Shaping a Minibinder Against a Bacterial Fur Regulator

The target is a bacterial ferric uptake regulator of the Fur family, a group of metal-responsive DNA-binding proteins. Its site combines a helix face with neighboring strands and a loop.

Target sequence: MAEHEYKTNNRTKIMEFLKSNKDRTVSVSDIEDHLAGEQNPVNKTTIYRYLDKLEADGNVIKYAAEKGDKATYQYVEREHKCDEHLHLKCTRCGMIIHLDCEFMDEISEHVAKDHGFRIQCKNSIIYGLCERCQKLQKD

Starting binder, 73 residues: SSPAERMVRELLRRFGGLMSDEARDMLREMANSNWSEMLEMAEELLDRLEEEMSPQAVKEFQDLMFSFFDRYG

This is the structural model for those sequences.
């Protein structure tokens, strides 16, 4: 339970740092120092493993080390996000919520991998009930 | 020889005398793995080395190992 939150927090903080520095390249030492400065030290091995995954997934570009230098990494914005945002629409009142979160990429990958279905990025809508309408239905 | 085999050979040359037989065997096994598998194995190895070597020696071991990852990984 705490171990699962710990791993998720580390990866989230690494991703946040990469995104905040997307206009330049950063080394593993830069990431390690940043996390330690935020009182969340992470082993270099953990950082390398996540960067390896991110490179394989196409979320970073690795610039391999030349002699005497360190490898550096740069965040790559994914081009195939759903067209800006997935929308939630309340079927009762018509309220629209724009989902603008990186978690949608994970959902899209899961659906494609496990259900063989590609979510349409443009004009996709999830229908349901907003909190207000849920309360009215209960009454 | 592959860069992974060269890495293991150099680490054994510099640090092998400070390592237990078990740690050396773990290191040799890494040469038979791809870079992603080696990263997973490195966590366990480094935990063991922290018990067998001085903190400075562990740091020097890590620096050399990660220099190979940086160039070839």
């Amino acid at each position: 339970m705490a171990e699962h939150e710990y791993k998720t927090n580390n990866r989230t903080k690494i991703m946040e740092f990469l995104k905040s520095n997307k206009d330049r390249t950063v080394s593993v030492s830069d990431i390690e120092d940043h996390l330690a400065g935020e009182q969340n030290p992470v082993n270099k091995t953990t950082i390398y493993r996540y960067l390896d995954k991110l490179e394989a997934d196409g979320n970073v570009i690795k610039y391999a080390a030349e002699k005497g230098d360190k490898a550096t990494y740069q965040y790559v914005e994914r081009e195939h996000k759903c067209d800006e945002h997935l929308h939630l629409k309340c079927t009762r009142c018509g309220m629209i919520i724009h989902l603008d979160c990186e978690f949608m990429d994970e959902i899209s990958e899961h659906v494609a991998k496990d259900h063989g279905f590609r979510i349409q990025c443009k004009n996709s809508i999830i229908y349901g009930l907003c909190e207000r309408c849920q309360k009215l239905q209960k009454d | 020889s592959s860069p992974a085999e060269r890495m293991v050979r150099e680490l054994l040359r510099r640090f092998g005398g400070l390592m237990s037989d078990e740690a050396r065997d773990m290191l040799r096994e890494m040469a038979n793995s791809n870079w992603s598998e080696m990263l997973e194995m490195a966590e366990e190895l480094l935990d063991r080395l922290e018990e067998e070597m001085s903190p400075q020696a562990v740091k020097e071991f890590q620096d050399l190992m990660f220099s190979f990852f940086d160039r070839y990984g």

All structures and binding outcomes here are computed from models of the complex, not measured.

The target's helix presents K44, T45, Y48, R49 and D52, its strands K62 and Y73, and its loop A64, A65, K70 and A71. The binder meets them with S36, L39 and E43 on its third helix, F66, F69 and D70 on its fourth, and the terminal G73. Every swap is in the binder, and each design is compared with the working design, the best so far.

With S36→N + F66→Q, predicted binding is sharply reduced. Binder S36 had hydrogen-bonded to target D52, while F66 lay against target K44, T45 and Y48. The variant has no reliable placement on the target. Asparagine has a different reach from serine, and glutamine lacks a broad nonpolar face, so either could be responsible.

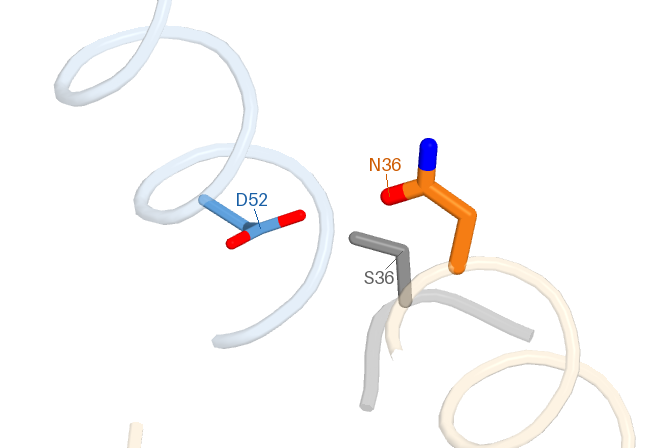
S36→N beside target D52, overlaid on the earlier pose, with the old side chain gray, the new one orange and target residues blue. Each close-up shows one of several predicted models, with close polar atoms joined by dashes; the description keeps to bonds found in a majority of the models.

The pair E29→A + N34→T is predicted to boost binding. Neither position, in the binder's second helix and the following loop, holds a steady target contact before or after, so contacts do not explain the gain. Alanine favors helices and may steady the fold, though the swaps cannot be separated. Both enter the working design.

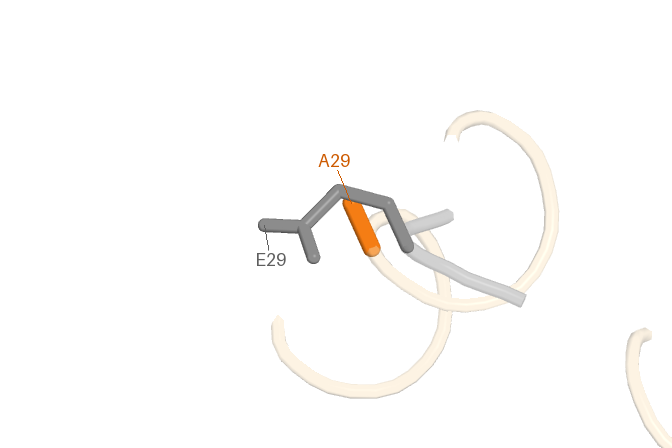
E29→A, with no target residue near enough to draw.

For L39→N + F69→E, the predicted effect is strongly negative. Binder L39 had nestled against target Y48, R49 and D52, and F69 had hydrogen-bonded through its backbone to target K62. No dependable complex emerges. Both swaps make a hydrophobic side chain polar, plausibly weakening the packing at the interface or within the binder.

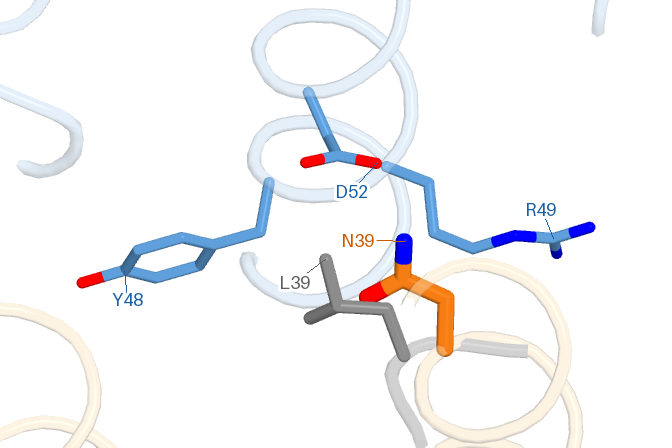
L39→N overlaid on the earlier pose, with target Y48, R49 and D52.

E44→D + E50→K is predicted to diminish binding greatly. Both sit in the binder's third helix without steady target contacts in either form, leaving no direct explanation. Aspartate suits a helix less well than glutamate, and lysine reverses a charge, so the helix carrying L39 may be disturbed.

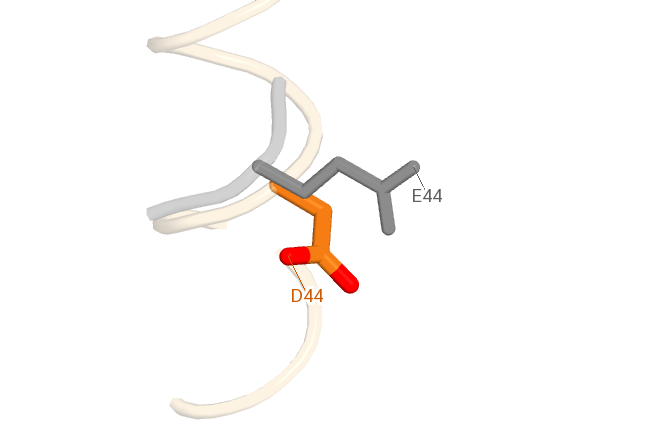
E44→D, with no target residue close enough to show.

Predicted binding falls steeply with F69→N + G73→Y. Binder F69 and G73 had both made backbone hydrogen bonds to target K62, and the variant's position is now uncertain. A swap keeps those backbone atoms but may move them: asparagine is a poor helix former, and tyrosine adds bulk where glycine was small and flexible.

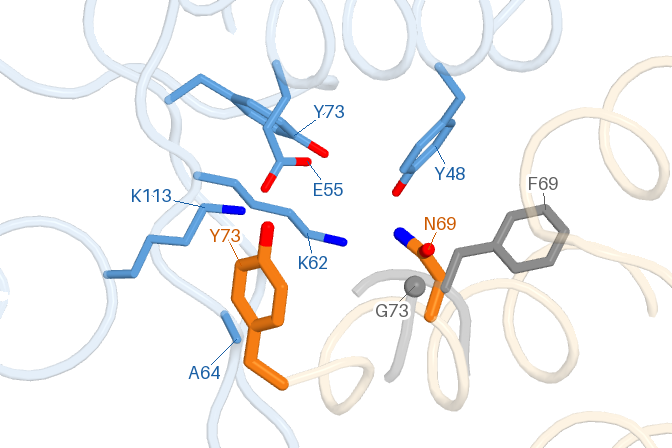
F69→N + G73→Y overlaid on the earlier pose, with target residues including Y48, K62 and Y73.

Combining E40→N + F69→M has a large negative predicted effect. Binder E40 had only grazed target R49, while F69 supplied its backbone bond to target K62. The model cannot settle on a binding arrangement. Methionine remains hydrophobic but lacks a rigid ring, and asparagine removes a negative charge near the arginine. Either loss could matter.

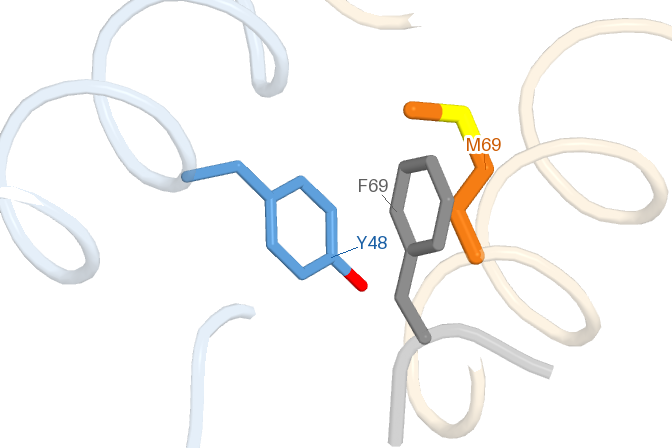
F69→M beside target Y48.

With E40→D + R71→K, predicted binding is much reduced. Binder D40 gains a salt bridge to target R49. However, binder R71 had rested against target K67, whereas K71 merely brushes target A65, and the backbone bond from binder F69 to target K62 disappears. The losses at the fourth helix apparently outweigh the new bridge, even though both swaps preserve charge.

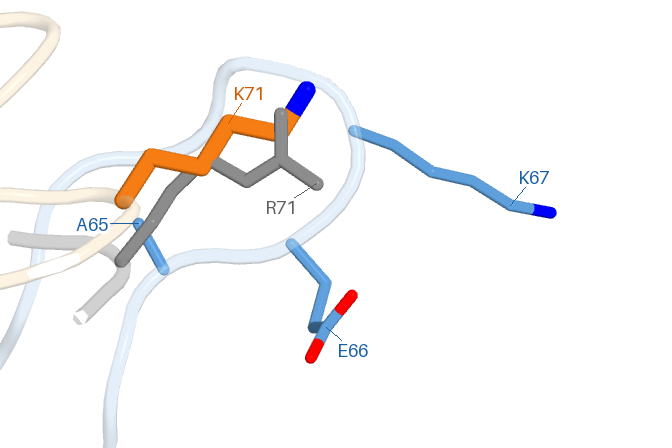
R71→K near target A65, E66 and K67.

With A4→L + D25→N + E43→A, predicted binding is improved. Binder positions 4 and 25 have no steady target contact before or after. Binder E43 gives up its salt bridge to target R49, and the alanine only skims target T45 and R49. Binder E40 now bridges to R49 instead, and F69 gains packing against target Y48, although G73 loses its bond to target K62.

The smaller residue at 43 may let the helices settle differently, but no single swap can be credited. All three are carried into the working design.

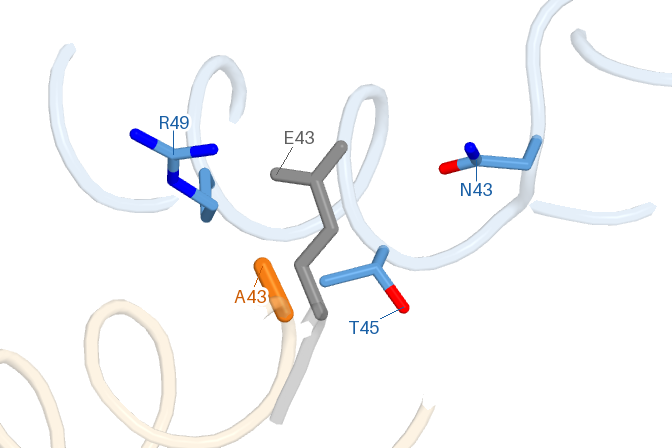
E43→A near target N43, T45 and R49.

L39→E + A43→S + F69→L is predicted to diminish binding severely. Binder L39 and F69 had both leaned on target Y48, with A43 lightly touching target T45 and R49. The variant finds no convincing fit. Glutamate at 39 might pair with target R49, but it also brings negative charge toward target D52, while leucine at 69 gives up aromatic packing.

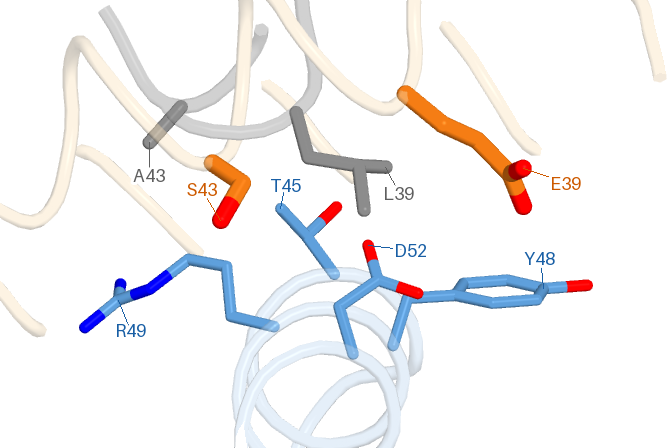
L39→E + A43→S with target T45, Y48, R49 and D52.

The predicted effect of E40→Q + D70→P is strongly negative. Binder D70 had hydrogen-bonded to target Y48, packed against Y48 and A71, and joined its backbone to that of target A65. No trustworthy pose remains. Proline lacks both the carboxylate and a backbone NH and tends to distort helices, while neutral glutamine cannot keep the salt bridge from position 40 to target R49.

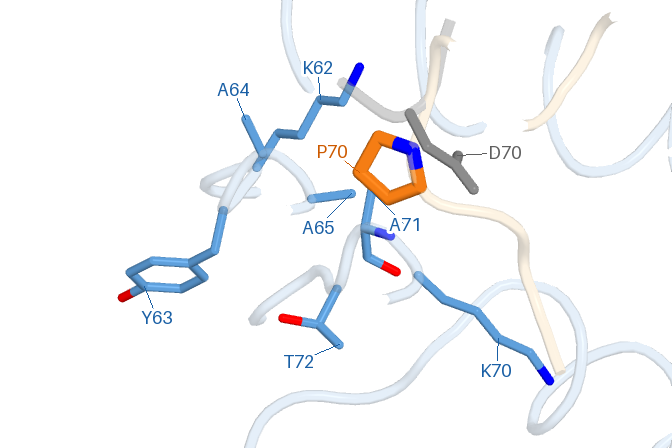
D70→P overlaid on the earlier pose, with target residues including K62, A65, K70 and A71.

Predicted binding drops far below the working design with L39→N + E40→Q. These binder neighbors had engaged target R49 in complementary ways, leucine by packing and glutamate by charge. The modeled docking becomes unreliable. Amides can form hydrogen bonds, but they probably replace neither the nonpolar surface nor the ion pair.

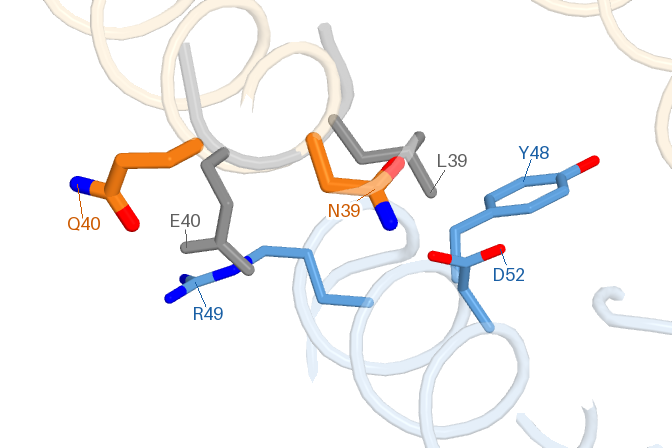
L39→N + E40→Q overlaid on the earlier pose, with target Y48, R49 and D52.

E40→D + F66→W + D70→I reduces predicted binding by a wide margin, and leaves the binder without a well-defined position. Aspartate shortens the side chain that reached target R49. Tryptophan may be too large for the space F66 filled by target K44, T45 and Y48, and isoleucine cannot make the side-chain hydrogen bond from position 70 to Y48.

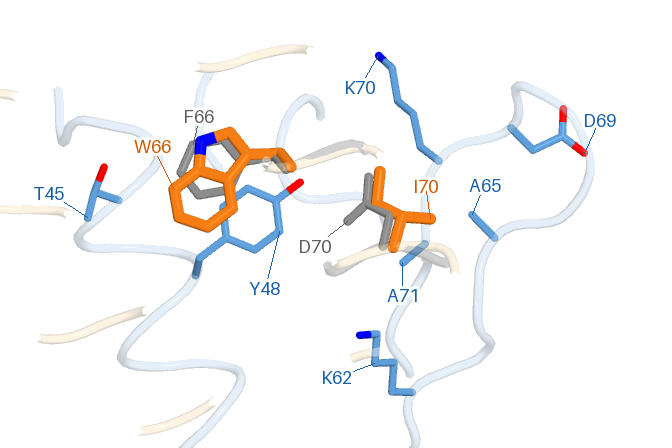
F66→W + D70→I overlaid on the earlier pose, with target residues including T45, Y48, A65 and A71.

For L39→W + A43→L + D70→Y, the predicted effect is heavily negative. All three swaps add bulk, two facing the target helix around R49 and one between target Y48 and the loop. With no credible complex to inspect, crowding is an inference, but extra hydrophobic surface helps only where there is room for it.

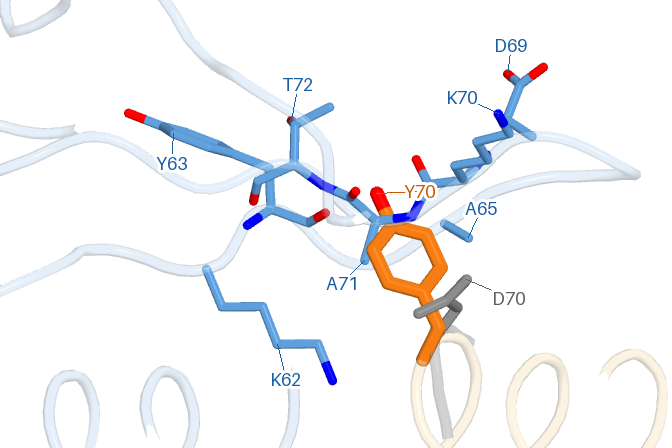
D70→Y overlaid on the earlier pose, with target residues including K62, A65, K70 and A71.

A43→L + L46→Q + F69→S is predicted to diminish binding substantially. Binder A43 and L46 had only glancing contact with target T45, while F69 engaged target Y48 and K62. The variant's placement is unresolved. Serine removes the ring that met Y48, and glutamine at 46 might also weaken the binder's own hydrophobic packing.

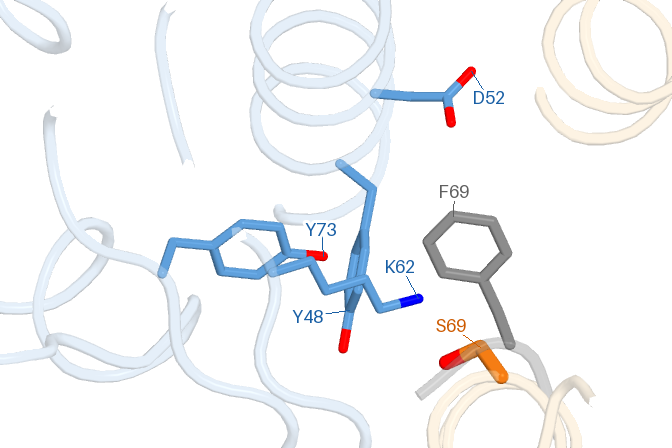
F69→S overlaid on the earlier pose, with target Y48, D52, K62 and Y73.

With L39→I + F69→L, predicted binding is greatly reduced. Both binder positions had packed against target Y48, and both stay hydrophobic, yet no secure pose is found. Isoleucine branches closer to the backbone than leucine, and leucine lacks phenylalanine's flat face. Shape therefore seems to matter at one or both positions.

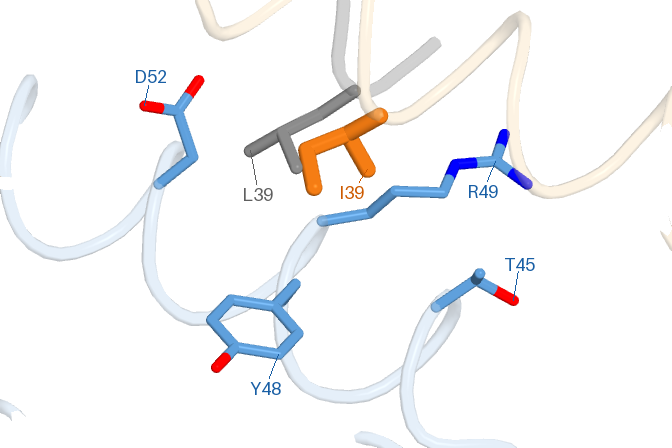
L39→I with target T45, Y48, R49 and D52.

S36→H + A43→T + D70→W has a strongly negative predicted effect, and the model no longer places the binder with any certainty. Binder S36 and D70 had made short-reach hydrogen bonds to target D52 and Y48, a geometry that large rings are unlikely to reproduce. Threonine also adds a branch close to target T45 and R49.

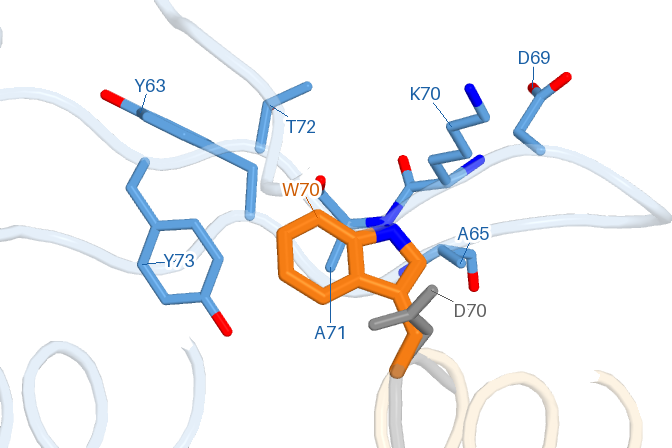
D70→W overlaid on the earlier pose, with target residues including A65, K70, A71 and Y73.

Predicted binding is far lower with F66→Y + F69→R. The two binder phenylalanines had both pressed against target Y48, and the variant lacks a clear docking position. Tyrosine adds a hydroxyl that may have no room or partner, while arginine puts positive charge near target K62.

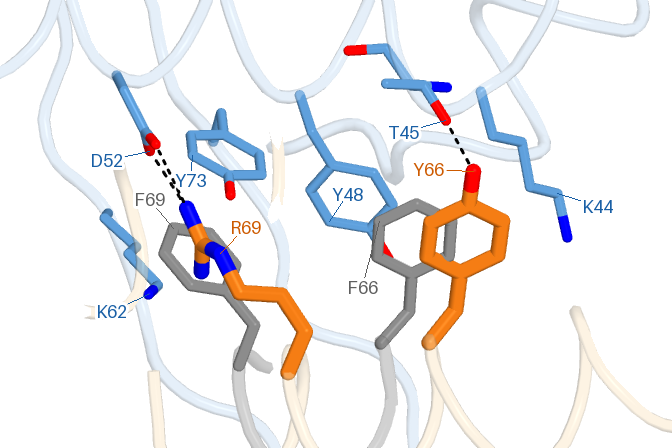
F66→Y + F69→R with target K44, T45, Y48, D52, K62 and Y73.

The best design overall carries A4→L + D25→N + E29→A + N34→T + E43→A. Its predicted binding is greatly improved over the start, and its interface is modeled with confidence.

Final sequence: SSPLERMVRELLRRFGGLMSDEARNMLRAMANSTWSEMLEMAAELLDRLEEEMSPQAVKEFQDLMFSFFDRYG

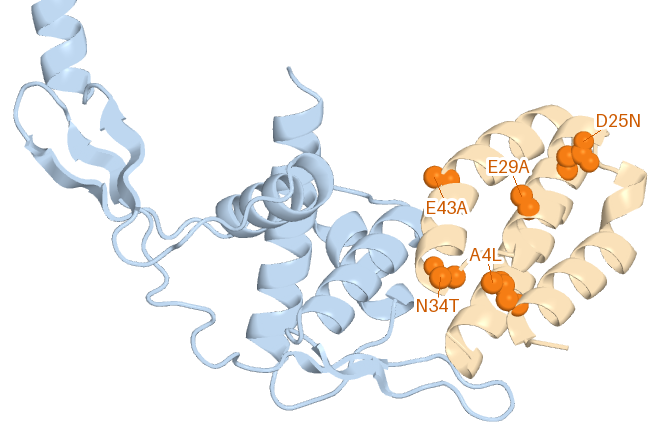
The final complex, with the target pale blue, the binder pale orange and side chains that differ from the start as orange spheres.

The predictions favor a binder that gathers closely fitting side chains around target Y48: leucine at 39, which also meets target R49 and D52, phenylalanine at 66, which also covers target K44 and T45, and phenylalanine at 69. Polar contacts frame this patch. A small hydroxyl at binder 36 bonds to target D52, glutamate at 40 pairs with target R49, and aspartate at 70 bonds to target Y48. The backbones of binder 69 and 70 hold target K62 and A65, respectively. Alanine suits position 43 in this setting.

The predictions disfavor polar or reshaped replacements for the leucine and phenylalanines, proline or bulky residues at 70, and neutral residues at 40. Because the swaps came in groups, these preferences are inferred rather than isolated. Positions away from the target deserve care too, since changes there move predicted binding in both directions.